The target is a CesT-family type III secretion chaperone from Succinatimonas hippei, and the sequence used may be a single domain of it.

Target sequence: MQNQYLNALCNFLGIDCNCENDGIAILNYEGRDLVFSFNPAENSYLLQYSLGSVAEIKSAFVYRKLLSANFLRLGTYGASYALDERNEEILVNYEIALTGLSVEDFLSELAKFLKITQQCKKDFKNLLSCLTDSLSKASAQTEKQDTTQWLNV

Starting design, a 75-residue minibinder: MEVSVESLKKAIKSFIKAKKEGENVAEMAKRLSEIRNLFKKLKEAGLLTEEEEKKFEKAINSMKLMILVKAASSQ

Modelled complex:
Amino acid sequence: MQNQYLNALCNFLGIDCNCENDGIAILNYEGRDLVFSFNPAENSYLLQYSLGSVAEIKSAFVYRKLLSANFLRLGTYGASYALDERNEEILVNYEIALTGLSVEDFLSELAKFLKITQQCKKDFKNLLSCLTDSLSKASAQTEKQDTTQWLNV
Amino acid sequence: MEVSVESLKKAIKSFIKAKKEGENVAEMAKRLSEIRNLFKKLKEAGLLTEEEEKKFEKAINSMKLMILVKAASSQ
């Protein structure tokens, strides 16, 4: 049986209630995947949103800043950063407990998460820009040499 | 309103611009209603590939979620 929460979301969106497959529903928001994973043991939805790739910038500094933001969720506005290491992507996660939650409150929590995702996306983009700018300044004196150096490895 | 893929793309771009400029929820909903009507007409006319149909459907769903977020932000 499909739960009332995704049914309400599907009705709001005007789509078929068949969007959930094996407890997972995938939508698009602002050009990126928004994933709903139902956890029957906790009676909750885990929401995930992709922020972007770290495949080209694998930096301990970036990972440290993301971990620091997770401290008491103060830097994530109540969500949490995560690394999908297989795809080398940064995600933001948020859990919605369903016990005692109205459909209207579920949609309100989803809206809250969607606002958080866009702020985290800006923060992540700014973090990568800061690192890229620092690398550009450092490499301005030794440009060109960095590309040939990896060929020697 | 012209029923074409180009008109649908223009309407979507206009929706995104209006969102960034802070247009109210009621006006945003009107824009989305027009976008959905254009999409429906293009589907019925067979003017969309299967890939385009899925792409625009995802975009329309995303725009509806944007309206949900904007409505909640008035709290």
């Amino acid at each position: 049986m499909q739960n009332q929460y995704l049914n309400a979301l599907c009705n709001f969106l005007g789509i078929d209630c068949n969007c959930e497959n094996d407890g997972i529903a995938i939508l698009n928001y602002e050009g990126r995947d928004l994933v709903f994973s139902f956890n029957p043991a906790e009676n909750s939805y885990l929401l995930q949103y992709s922020l972007g790739s770290v495949a080209e910038i694998k930096s301990a500094f970036v990972y440290r800043k993301l971990l620091s933001a997770n401290f008491l969720r103060l830097g994530t506005y109540g969500a949490s950063y995560a690394l999908d290491e297989r795809n080398e992507e940064i995600l933001v996660n948020y859990e919605i407990a369903l016990t005692g939650l109205s459909v209207e409150d579920f949609l309100s929590e989803l809206a809250k998460f969607l606002k958080i995702t866009q702020q985290c996306k800006k923060d992540f983009k700014n973090l990568l820009s800061c690192l890229t700018d620092s690398l550009s300044k450092a490499s301005a004196q030794t440009e060109k040499q960095d590309t040939t150096q990896w060929l020697n490895v | 309103m012209e029923v074409s893929v180009e008109s649908l793309k223009k309407a979507i771009k206009s929706f995104i611009k209006a969102k960034k400029e802070g247009e109210n929820v009621a006006e945003m909903a009107k824009r989305l209603s027009e976008i959905r009507n254009l999409f429906k007409k293009l589907k019925e006319a067979g003017l969309l590939t299967e890939e385009e149909e899925k792409k625009f459907e995802k975009a329309i769903n995303s725009m509806k979620l944007m309206i949900l977020v904007k409505a909640a932000s008035s709290q």

All structures and binding outcomes here are computed predictions, and none comes from an experiment.

The binder sits on the target mainly through its third helix. Binder Leu65 lies against target Leu13, Tyr29 and Leu114, binder Leu68 against target Phe12, Leu110 and Ala111, and binder Val69 against target Ala111 and Leu114. Binder Lys64 reaches target Phe12 and Leu13, while binder Met66 rests on target Tyr29 and Glu30. That glutamate, in a loop, also forms a salt bridge with Lys19 of the binder's first helix, and its backbone hydrogen-bonds to binder Ser62.

Each step alters the parent sequence, meaning the best design so far, and is compared with it.

## Step 1: N61S

Binder Asn61, in helix 3, only grazes target Leu13 and Ile15. With serine there, the modelled interaction stays about the same. Ser61 brushes the same pair, so trading one small polar group for another seems to matter little. The change is not kept.

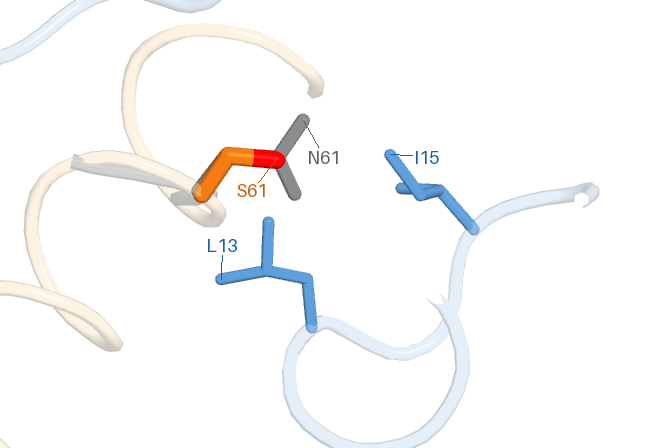
N61S beside target Leu13 and Ile15, with the old side chain gray, the new one orange and target residues blue. Dashes in these pictures mark polar contacts in a single prediction; the text goes by what most predictions agree on, which may be fewer bonds.

## Step 2: K64G

Binder Lys64, in helix 3, lies against target Phe12 and Leu13 and hydrogen-bonds to the Phe12 backbone. Replacing it with glycine makes the modelled interaction stronger, and the variant becomes the parent sequence.

Gly64 hardly reaches either residue, but contacts appear elsewhere. Binder Arg36 hydrogen-bonds to the target Leu13 backbone, binder Asn61 meets target Ile15, and binder Ser73 hydrogen-bonds to target Lys115. Binder Met66 and Leu68 lose touch with target Tyr29 and Ala111, respectively. Glycine usually costs helix stability, but removing the long lysine may give helix 2 room to reach the target.

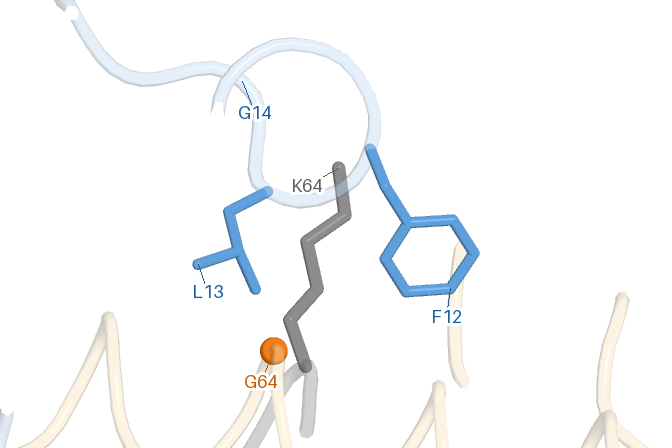
K64G with target Phe12, Leu13 and Gly14.

## Step 3: R36K

From helix 2, binder Arg36 leans on target Leu13 and hydrogen-bonds to its backbone. The modelled interaction gets stronger with lysine, which is carried forward. Lys36 keeps the hydrogen bond but not the packing, and binder Asn61 eases away from target Ile15. A slimmer donor may fit this backbone more easily, though the contacts alone do not explain the gain.

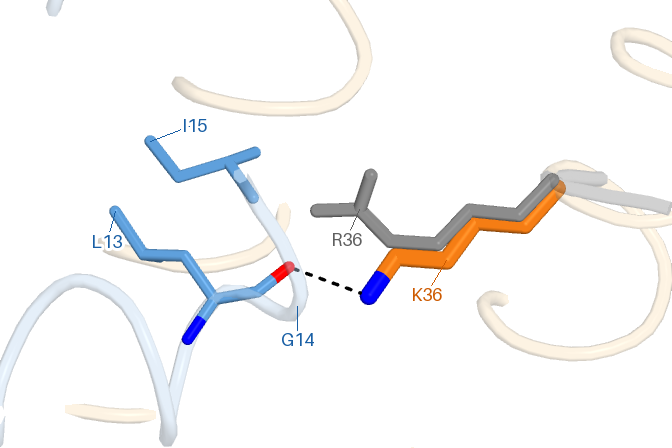
R36K with target Leu13, Gly14 and Ile15.

## Step 4: E57A, N61S, S62T

In binder helix 3, Glu57 has no lasting target contact, Asn61 skims target Leu13, Ile15, Leu27 and Asn28, and binder Ser62 hydrogen-bonds to the target Glu30 backbone. Together the changes leave the modelled interaction essentially level, and none is kept.

Ser61 and Thr62 both hydrogen-bond to the target Asn28 backbone. The threonine also bonds to the Asn28 side chain and rests on target Tyr29 and Glu30. Losses elsewhere, including the salt bridge from binder Lys19 to target Glu30, may offset these gains.

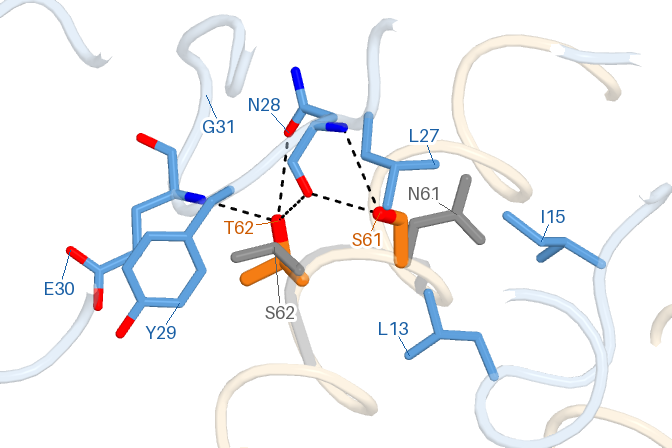
S62T and N61S with target Leu13, Ile15 and Leu27 through Gly31.

## Step 5: K36Q, N61S, M66R

Binder Lys36 hydrogen-bonds to the target Leu13 backbone, binder Asn61 makes only glancing contacts, and binder Met66 rests on target Glu30. This combination strengthens the modelled interaction, so all three changes enter the parent sequence.

Gln36 hydrogen-bonds to the backbones of target Phe12 and Leu13, Ser61 bonds to that of target Asn28, and Arg66 takes over from binder Lys19 in a salt bridge with target Glu30. Binder Lys43 pairs with target Asp16, although binder Glu57 also brings a like charge near it. The added backbone bonds plausibly help, but no single change can be credited, and N61S alone makes little difference in step 1.

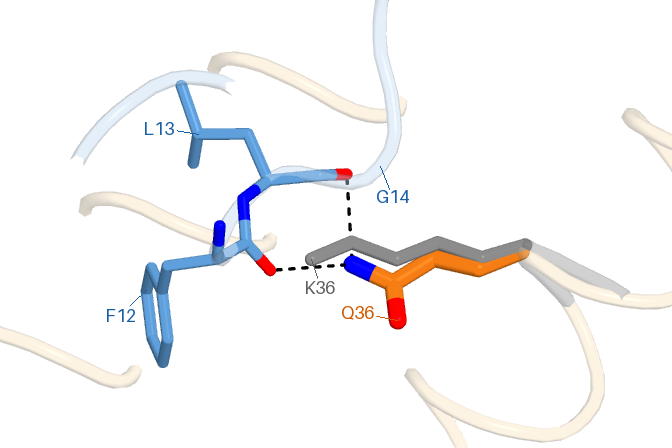
K36Q with target Phe12, Leu13 and Gly14, the old binder laid onto the new pose.

## Step 6: E27Q

Binder Glu27, in helix 2, has no persistent partner on the target. Removing its charge has no clear effect on the modelled interaction. Gln27 is likewise out of contact, and the bond from binder Ser73 to target Lys115 disappears at no evident cost. The parent sequence stands.

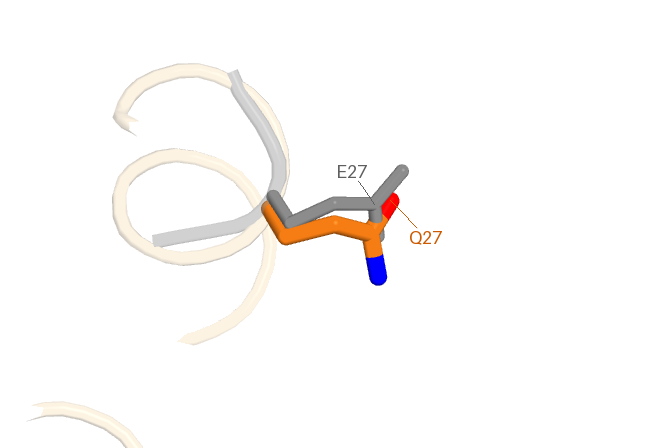
E27Q, with no target residue near enough to draw.

## Step 7: K58R

Binder Lys58, in helix 3, lies against target Asn28 and hydrogen-bonds to it through its own backbone. The modelled interaction is about as strong with arginine, which is not adopted. Arg58 makes the same contacts, as might be expected when one long basic side chain replaces another and the hydrogen bond uses the main chain.

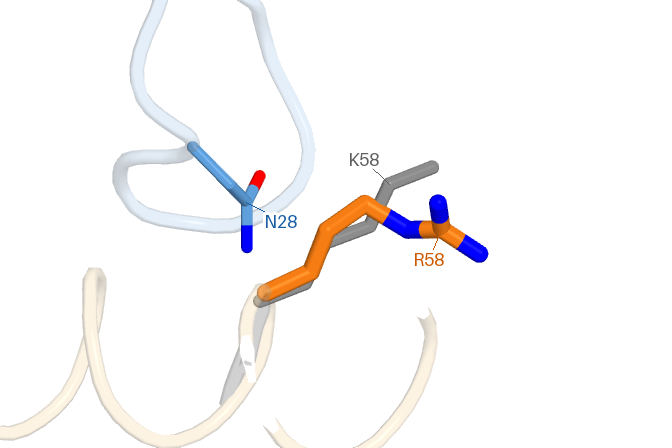
K58R with target Asn28.

## Step 8: E52Q, K58R, S62T

In helix 3, binder Glu52 is off the interface, binder Lys58 engages target Asn28, and binder Ser62 runs along target Asn28, Tyr29 and Glu30. The modelled interaction holds steady, and the changes are set aside.

Gln52 stays out of contact. Thr62 adds a hydrogen bond to the target Asn28 side chain, but Arg58 loses its backbone bond and binder Lys43 parts from target Asp16. Gains and losses may roughly cancel.

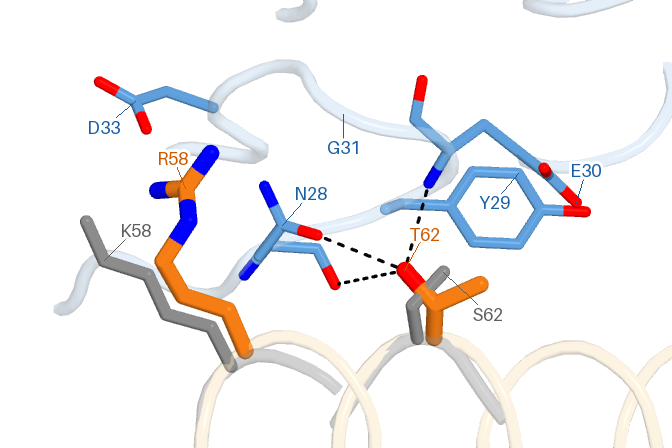
S62T and K58R with target Asn28 through Gly31 and Asp33.

## Step 9: Q36I, E57W, K58H

Binder Gln36 hydrogen-bonds to the backbones of target Phe12 and Leu13. Binder Glu57 touches target Ile15 and bonds to the Asp16 backbone, and binder Lys58 bonds to target Asn28. The modelled interaction becomes much weaker, and the variant is dropped.

Ile36 touches target Gly14, Trp57 covers target Ile15 and Asp16, and His58 meets target Asn28, but all those hydrogen bonds are gone. Covering polar groups without offering them partners probably outweighs the relief of charge repulsion at Asp16, though the blame cannot be divided among the changes.

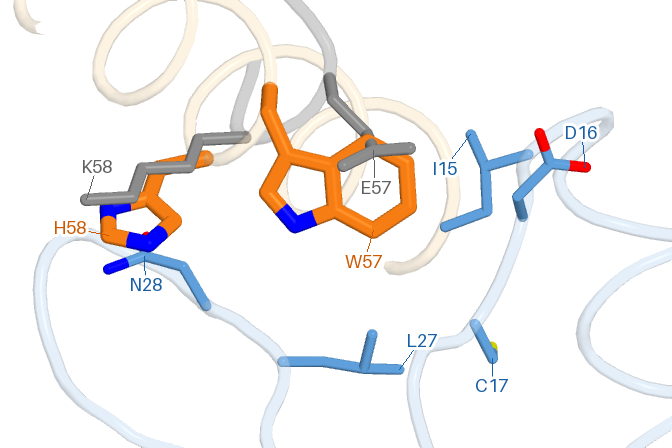
E57W and K58H with target Ile15, Asp16, Cys17, Leu27 and Asn28.

## Step 10: K55A, R66Q, I67V

Along binder helix 3, Lys55 makes no stable contact, Arg66 forms a salt bridge with target Glu30, and Ile67 just reaches target Phe12. The result is a stronger modelled interaction and a new parent sequence.

Neither Ala55 nor Val67 holds a target contact. Gln66 still rests on target Glu30, whose salt bridge returns to binder Lys19. Binder Leu68 regains target Phe12, while binder Ser73 loses its bond to target Lys115. The set may seat the helix better, but which change is responsible remains open.

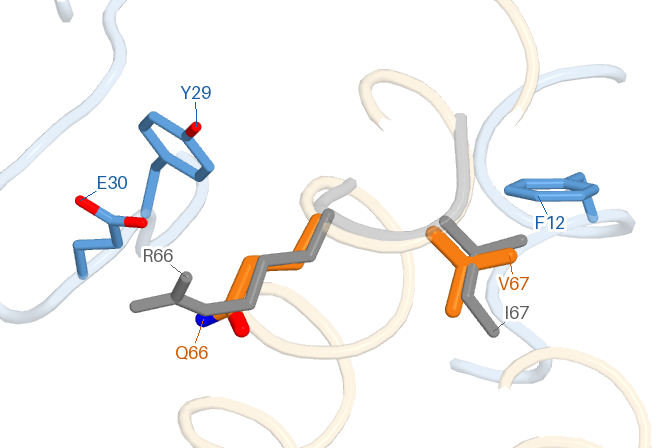
R66Q and I67V with target Phe12, Tyr29 and Glu30.

## Step 11: L65Q

Binder Leu65 nestles among target Leu13, Tyr29 and Leu114. Glutamine weakens the modelled interaction sharply and is rejected. No reliable binding arrangement emerges, probably because an amide must shed water to enter this nonpolar patch and gets little in return.

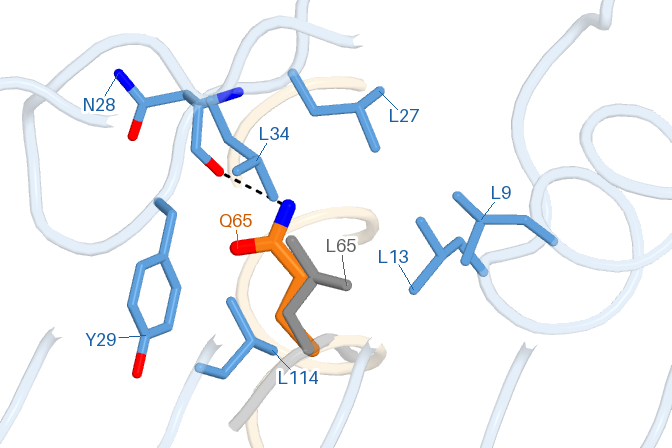
L65Q amid target residues including Leu9, Leu13, Tyr29, Leu34 and Leu114.

## Step 12: E53R, S62T, Q66R

Binder Glu53, in helix 3, has no regular target partner, binder Ser62 lines target Asn28 through Glu30, and binder Gln66 touches Glu30. Little happens to the strength of the modelled interaction, so the parent sequence is retained.

Arg53 finds no partner, and Thr62 bonds to the target Asn28 side chain as binder Lys58 loses its bond there. Arg66 again replaces binder Lys19 at target Glu30. These look like exchanges of partners with no net benefit.

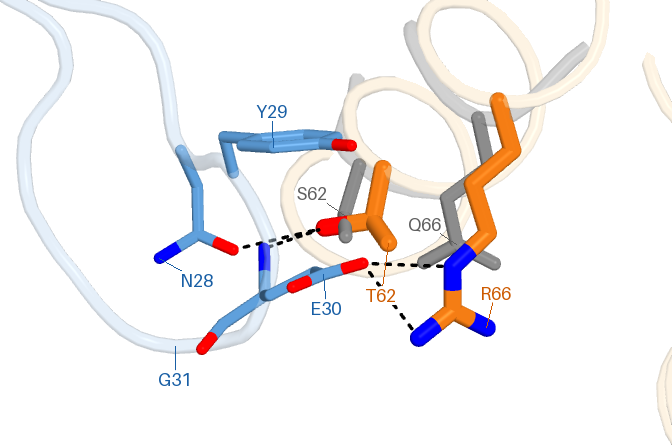
S62T and Q66R with target Asn28, Tyr29, Glu30 and Gly31.

## Step 13: K30Q

Binder Lys30, in helix 2, lies clear of the target. The modelled interaction is practically unchanged by glutamine, presumably because it too touches nothing there. Lysine stays.

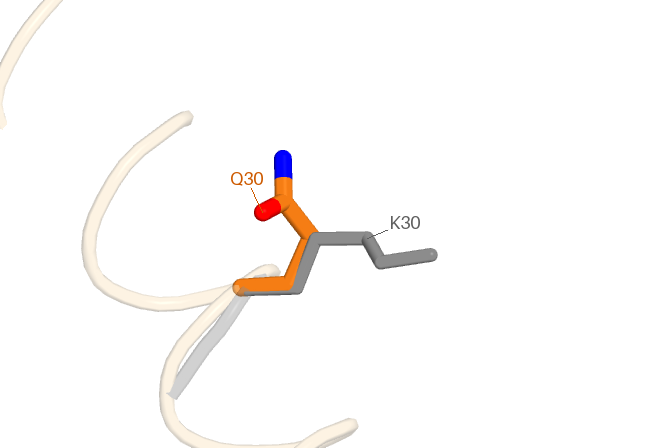
K30Q, with no target residue within drawing range.

## Step 14: S61D, L65E, Q66V

Binder Ser61 hydrogen-bonds to the target Asn28 backbone, binder Leu65 contacts target Leu13, Tyr29 and Leu114, and binder Gln66 lies on target Glu30. A far weaker modelled interaction follows, and the changes are discarded.

The binder can no longer be placed with confidence. A charge in the hydrophobic patch is a likely cause, although the other two changes could contribute.

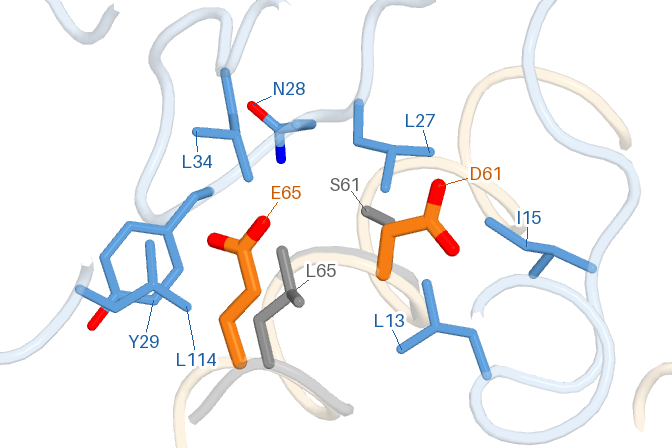
L65E and S61D laid onto the earlier design's pose, with target residues including Leu13, Asn28, Tyr29 and Leu114.

## Step 15: L65E

Here only binder Leu65 changes, at its site against target Leu13, Tyr29 and Leu114. The modelled interaction gets much weaker, and leucine remains. Again there is no dependable pose, so this change is enough to cause a loss like that in step 14. As with glutamine, the cost of burying a polar group is the probable reason.

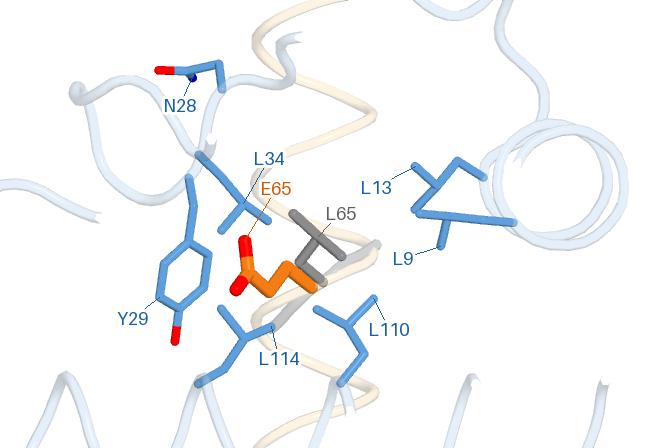
L65E laid onto the earlier design's pose, with target residues including Leu13, Tyr29, Leu110 and Leu114.

## Step 16: S14G

Binder Ser14, in helix 1, makes no sustained target contact. With glycine, the modelled interaction is neither clearly stronger nor weaker. Binder Gly14 is also away from the interface, which likely explains the tolerance, and it is not carried forward.

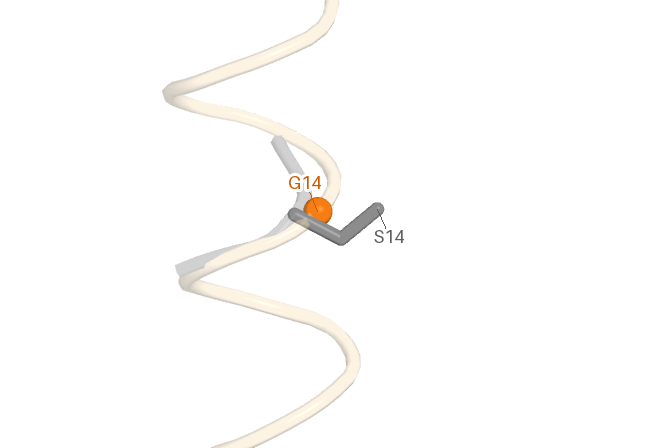
S14G, with no target residue close enough to show.

## The final design

The best design comes from step 10 and differs from the start by R36Q, K55A, N61S, K64G, M66Q and I67V. Its modelled interaction is far stronger than the starting design's, and its interface is predicted with confidence.

Final sequence: MEVSVESLKKAIKSFIKAKKEGENVAEMAKRLSEIQNLFKKLKEAGLLTEEEEKAFEKAISSMGLQVLVKAASSQ

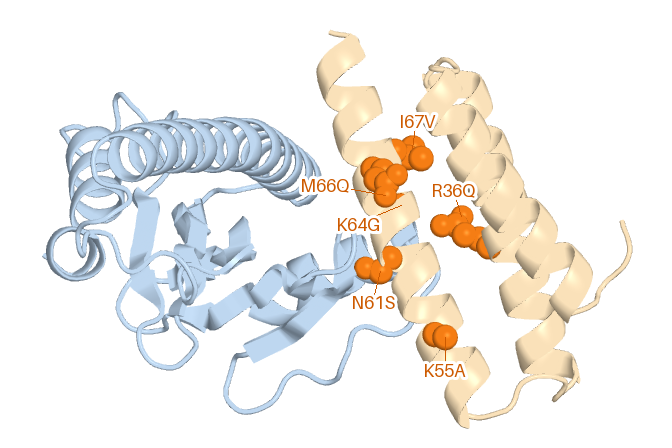
The whole final complex, target pale blue and binder pale orange, with side chains that differ from the start as orange spheres.

## What this target wants

The predictions favor a hydrophobic center on binder helix 3, with Leu65 against target Leu13, Tyr29 and Leu114. Binder Leu68 and Val69 extend it toward target Phe12, Leu110, Ala111 and Lys115, though neither is varied here. Beside this center, glycine is preferred to lysine at binder position 64.

Around the rim, the favored designs offer polar side chains to the target's backbone: binder Gln36 to Phe12 and Leu13, binder Ser61 to Asn28, and binder Ser62 to Glu30. Binder Lys19 and Lys43 pair with target Glu30 and Asp16, and neutral glutamine serves at binder position 66, where arginine appears only to displace Lys19.

The predictions argue most clearly against glutamine or glutamate at binder position 65, and against jointly trading the hydrogen bonds at binder positions 36, 57 and 58 for packing alone. Single changes away from the interface bring no clear predicted gain.